Client: How does a nanobody grip a site where hydrophobic side chains lie among charged groups and exposed backbone? The target is a DeoR family transcriptional regulator from Clostridioides.

Target sequence: MLPQERYEKILSILKSDNIIKINDIVQMFDISIETARRDLAHMESIGLLKRVYGGAIPVIASSVELNYVKRKKINSNDKKQIAIKCSEFINTNDTIFMDTGTTVLEVSKNLKDKKNLTVITNSILVANELMNTNIKVYVLGGYLRETEGSFSGPLTLSAIEQFNVDKAILGAGGITLENGISDYHLEEALVRKKMIERSRKSIVVVEPPKFGINSFASVAPIEHIDTIITSASIDHNIIIEFSQKGIPLVIADN

Starting nanobody: QVQLQESGGGLVQAGGSLRLSCTTSGLTFSRYNLSWFRQAPGEEREFVGAIFSVGSLTDYADSVKGRFTISRDNAKNTFYLQMNSLKTEDTAVYYCAAGESVSLEKAEFLDYWGQGTQVTVSS

Consultant: The starting model lays CDR2 against a target helix bearing Ile239 and Ile240, and CDR3 along the adjoining loop and strand. Numbering runs sequentially along each chain. All structures and binding changes here are computed, with no measurement to confirm them.

Client: Take Thr58 to Ile in CDR2 with Ser103 to Gly in CDR3. The threonine grazes target Ile240; the serine hydrogen-bonds to the target backbone at Gly246 and Ile247. Is this mutant worse?

Consultant: Yes, it is predicted to be far worse, with no reliable pose. Glycine may make the loop too flexible, but either replacement could be responsible.

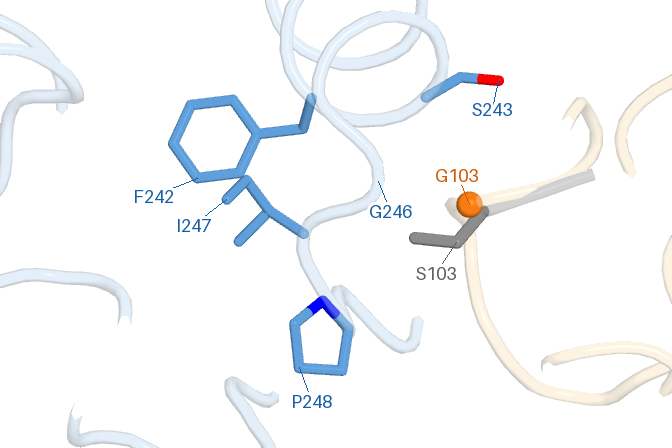
Ser103 to Gly overlaid on the parent's pose near target Gly246 and Ile247, with the old side chain gray, the new residue orange and the target blue. Here and below, any dashes link polar atoms that lie close in one sampled model; the text goes by what most predictions agree on, which may be fewer bonds.

Client: Arg31 in CDR1 forms a salt bridge with target Glu88, close to the like-charged Lys85. What follows from Arg31 to Leu?

Consultant: Predicted binding weakens. Leucine rests against target Asp253, which probably cannot compensate for the lost charge pair.

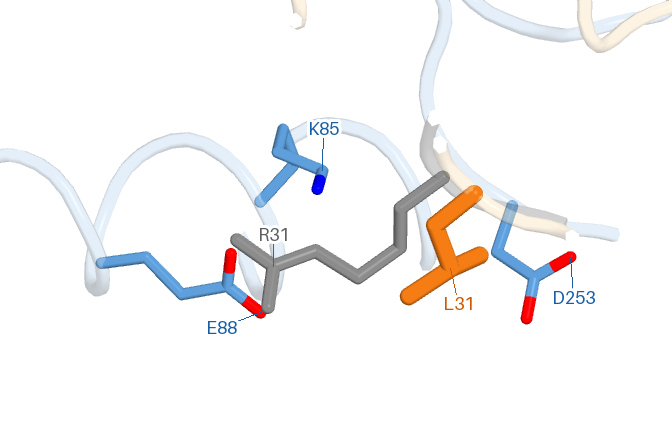
Arg31 to Leu, with target Lys85, Glu88 and Asp253.

Client: What would you expect from Leu57 to Trp with Phe109 to Leu? In CDR2, Leu57 lies against target His236, Ile239 and Ile240; in CDR3, Phe109 brushes target Gly246 and Pro248.

Consultant: Expect much weaker binding, with no dependable placement. Tryptophan may crowd the helix, though the two effects cannot be separated.

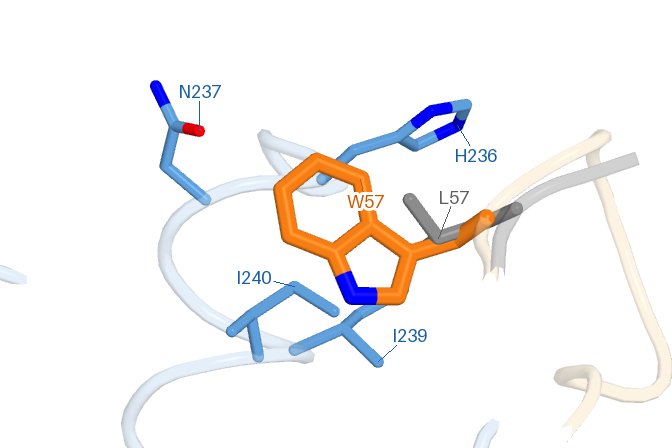
Leu57 to Trp overlaid on the parent's pose, with target His236, Ile239 and Ile240.

Client: Val54 in CDR2 nestles against target His236, Ile239 and Ile251. Does Val54 to Ala, with Ser103 to Pro at the target's loop, tighten or loosen the modelled complex?

Consultant: It loosens it greatly, leaving the pose uncertain. Alanine offers less hydrophobic surface and proline restricts the backbone; either could matter.

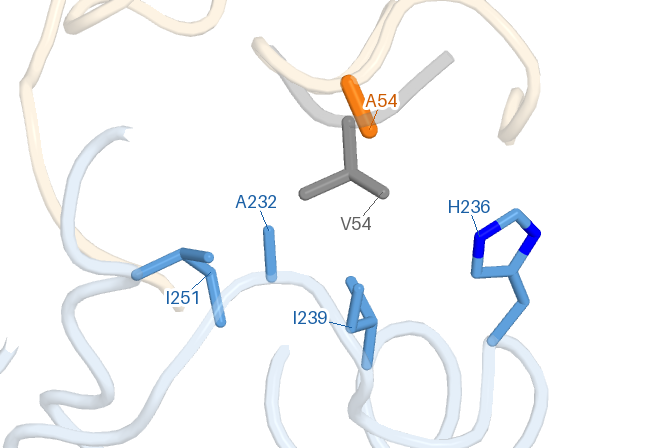
Val54 to Ala overlaid on the parent's pose, with target His236, Ile239 and Ile251.

Client: Is Leu57 to Gln, alone at that contact with the target helix, worse than the parent?

Consultant: Yes, far worse in the prediction, which finds no trustworthy pose. A polar amide probably suits the target's isoleucines poorly.

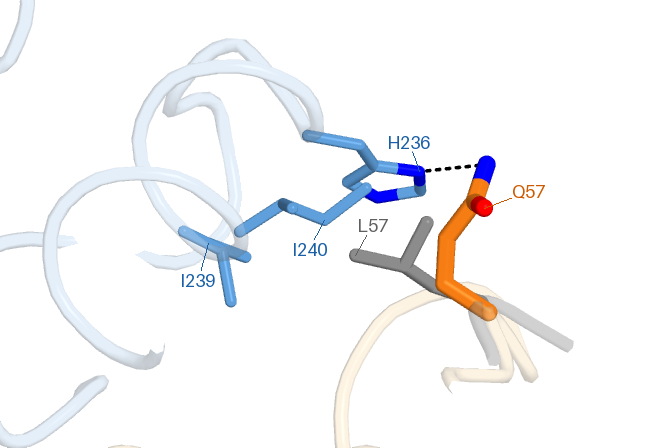
Leu57 to Gln, with target His236, Ile239 and Ile240.

Client: What does Arg31 to Gly do, at the salt bridge with target Glu88?

Consultant: Computed binding becomes much weaker, and the docking is unresolved. Glycine loses the charge, as leucine does, but also gives up side-chain contact and rigidity, perhaps explaining the larger drop.

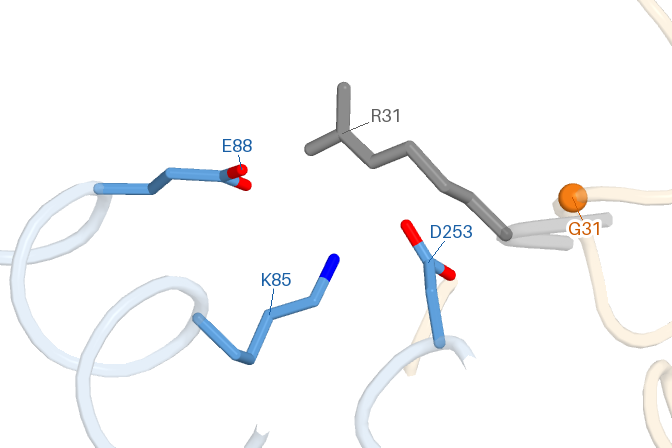
Arg31 to Gly overlaid on the parent's pose, with target Lys85, Glu88 and Asp253.

Client: What about Ser101 to Thr with Ser103 to Ala? In CDR3, Ser101 touches target Pro248, while Ser103 has those backbone hydrogen bonds.

Consultant: Expect stronger binding, probably; this mutant becomes the parent. Thr101 keeps Pro248 and also reaches target Val250. Ala103 stays against target Gly246 without the hydrogen bonds, so those appear dispensable. Added nonpolar contact may help, but the gain belongs to the pair.

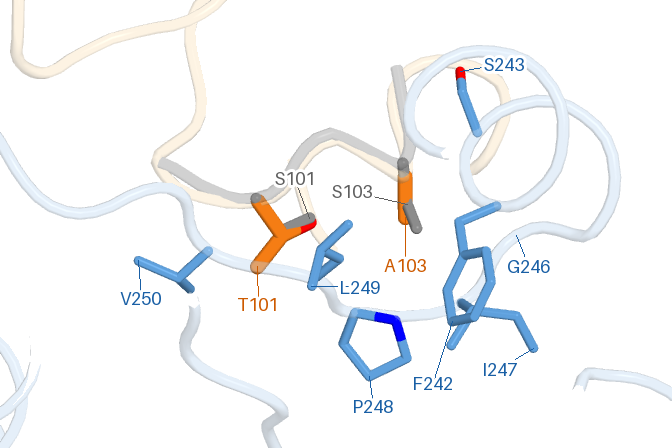
Ser101 to Thr and Ser103 to Ala, with target Gly246, Pro248 and Val250.

Client: Val102 in CDR3 sits among target Ile239, Phe242, Ser243 and Leu249, its backbone hydrogen-bonding to the last two. Does Val102 to Leu tighten or loosen the model?

Consultant: It loosens it sharply, and no convincing pose emerges. The hollow may be too snug for a longer side chain, and valine's branching may favor the backbone pairing.

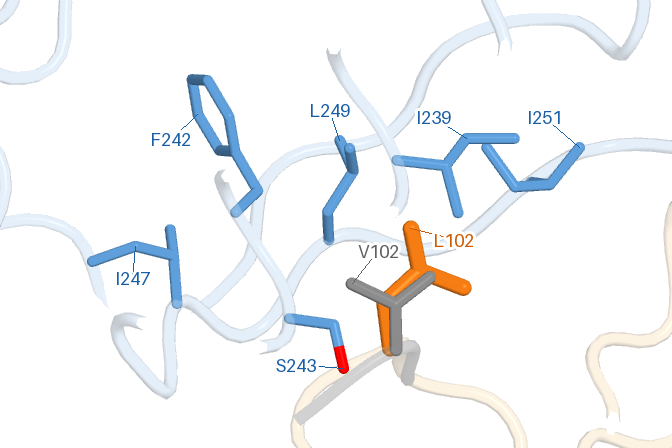
Val102 to Leu, with target Ile239, Phe242, Ser243 and Leu249.

Client: Glu100 in CDR3 pairs with target Lys85 but lies near the like-charged Glu88. Is Glu100 to Gln worse?

Consultant: No, it is predicted to be about equivalent, so Glu100 stays. Glutamine skims target Lys85, Phe89, Leu249 and Val250. Losing an attraction and a repulsion together may cancel out.

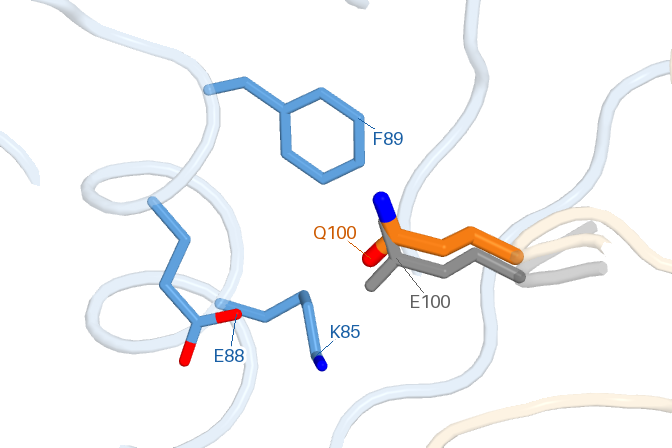
Glu100 to Gln, with target Lys85, Glu88 and Phe89.

Client: What follows from Leu57 to Trp with Thr101 to Met? The leucine covers the target helix; the threonine meets target Pro248 and Val250.

Consultant: Predicted binding falls steeply, without a credible pose. Both replacements add bulk. Trp57 recurs in poor mutants, which is suggestive, but it is not isolated.

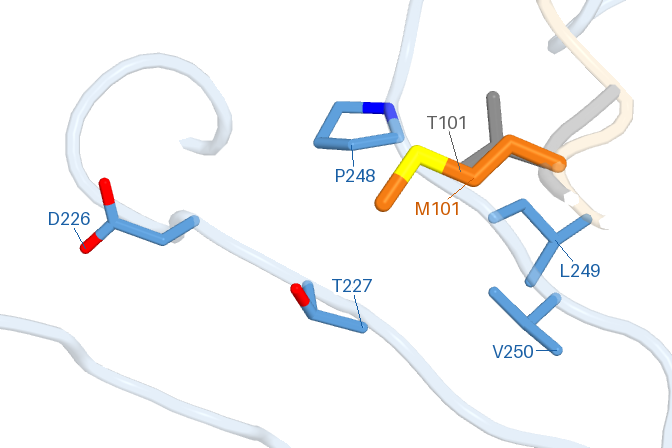
Thr101 to Met, with target Pro248, Leu249 and Val250.

Client: And Asp59 to Glu with Val102 to Pro? Asp59 in CDR2 contacts target Ile240 and hydrogen-bonds to Gln244; Val102 fills the hollow beside target Leu249.

Consultant: Expect much weaker binding, with the placement in doubt. Proline lacks the amide hydrogen used in backbone pairing, a plausible cause, though Glu59 may contribute.

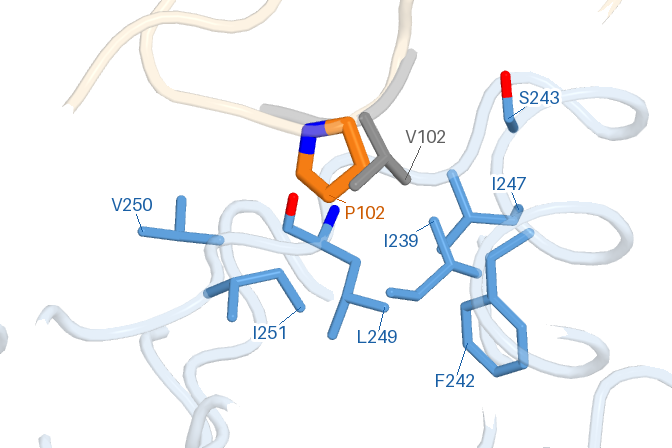
Val102 to Pro overlaid on the parent's pose, with target Phe242, Ser243 and Leu249.

Client: Leu104 in CDR3 only grazes target Ser243. Does Leu104 to Val tighten or loosen the complex?

Consultant: It tightens the modelled complex, and this mutant becomes the parent. Valine makes the same faint contact, so the contacts do not explain the gain.

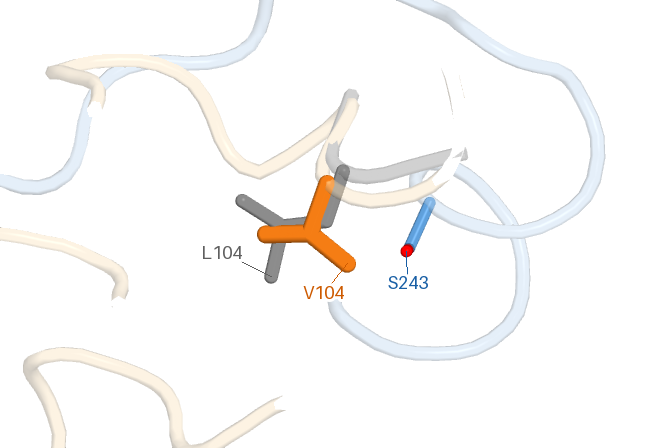
Leu104 to Val, with target Ser243.

Client: Lys106 in CDR3 leans on target Gly246. Is Lys106 to Arg worse?

Consultant: No, predicted binding is about equal, and lysine stays. Arginine keeps that contact and adds a hydrogen bond to the backbone of target Lys245, perhaps worth little where water competes.

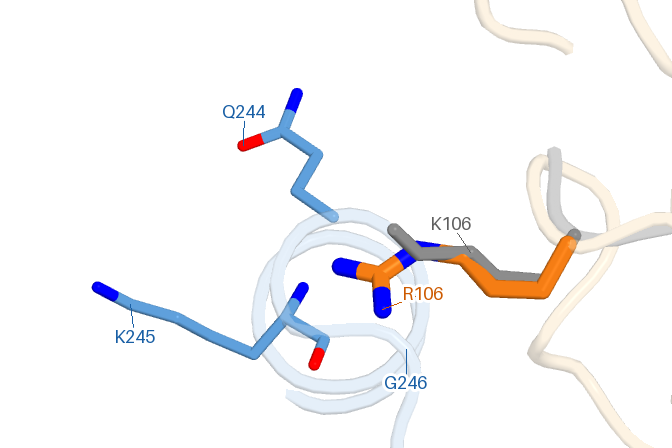
Lys106 to Arg, with target Lys245 and Gly246.

Client: What does Leu57 to Ser do to the contact with target His236, Ile239 and Ile240?

Consultant: Computed binding becomes far weaker. Serine just reaches His236. The binder's Val54 also loses His236 and Ile239, and its Asp59 loses Ile240, suggesting that leucine seats this whole stretch of CDR2.

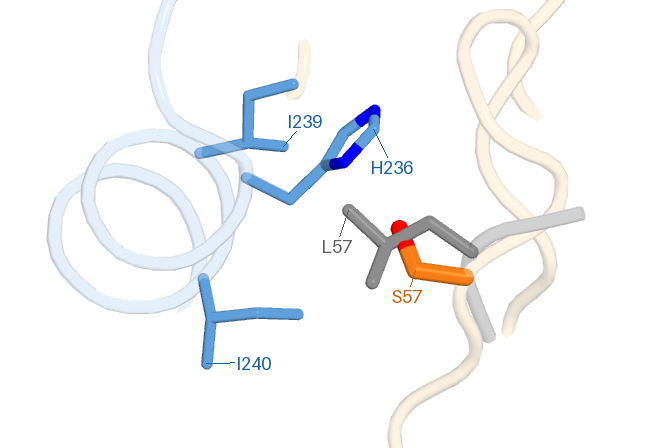
Leu57 to Ser, with target His236, Ile239 and Ile240.

Client: What would you expect from Thr101 to Ser with Glu105 to Arg? Thr101 contacts target Pro248 and Val250; Glu105 in CDR3 brushes target Gln244.

Consultant: Expect roughly unchanged binding, so the parent stands. Ser101 keeps only Pro248, the binder's Asp59 loses target Ile240, and Arg105 settles against Gln244. These changes may offset one another, or each may matter little.

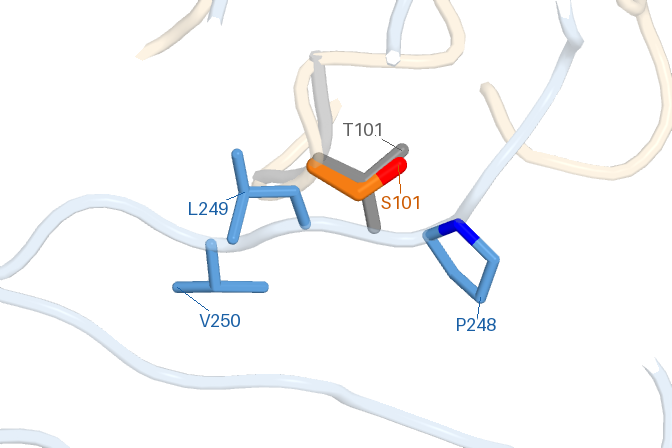
Thr101 to Ser, with target Pro248, Leu249 and Val250.

Client: In this parent, Glu100 lies near target Glu88 but lacks the Lys85 salt bridge. Does Glu100 to Gln now tighten or loosen the complex?

Consultant: Neither; predicted binding is about the same, and glutamate stays. Glutamine lightly touches target Lys85, Glu88, Phe89 and the strand from Leu249 to Ile251. Charge here seems to count for little.

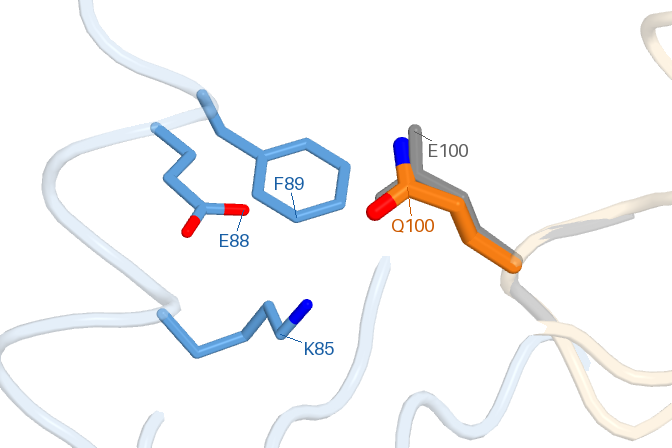
Glu100 to Gln in the later parent, with target Lys85, Glu88 and Phe89.

Client: Which design comes out best?

Consultant: The one carrying Ser101 to Thr, Ser103 to Ala and Leu104 to Val. It is predicted to bind far better than the start, with a confidently modelled interface.

Final sequence: QVQLQESGGGLVQAGGSLRLSCTTSGLTFSRYNLSWFRQAPGEEREFVGAIFSVGSLTDYADSVKGRFTISRDNAKNTFYLQMNSLKTEDTAVYYCAAGETVAVEKAEFLDYWGQGTQVTVSS

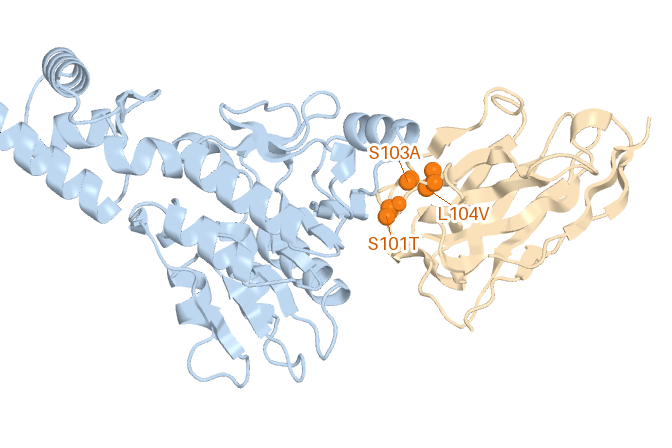
The final complex, target pale blue and binder pale orange, with side chains that differ from the start as orange spheres.

Client: What does this target want from a binder?

Consultant: The predictions favor hydrophobic side chains that fit closely. Keep the binder's Leu57 on the target's Ile239 and Ile240, alongside Phe52 and Val54, although neither neighbor is changed alone. Keep Val102 in its hollow, its backbone paired with target Leu249, and Arg31 for salt bridges to target Glu88 and, in the final model, Asp253.

In CDR3, the models favor compact residues: Thr101 and Ala103 together, plus Val104. Binder positions 100 and 106 tolerate similar side chains without gain. They disfavor polar residues at binder position 57, leucine at 102 and uncharged residues at 31. Tryptophan at 57, glycine or proline at 103 and proline at 102 also warrant caution, though that evidence comes only from paired replacements.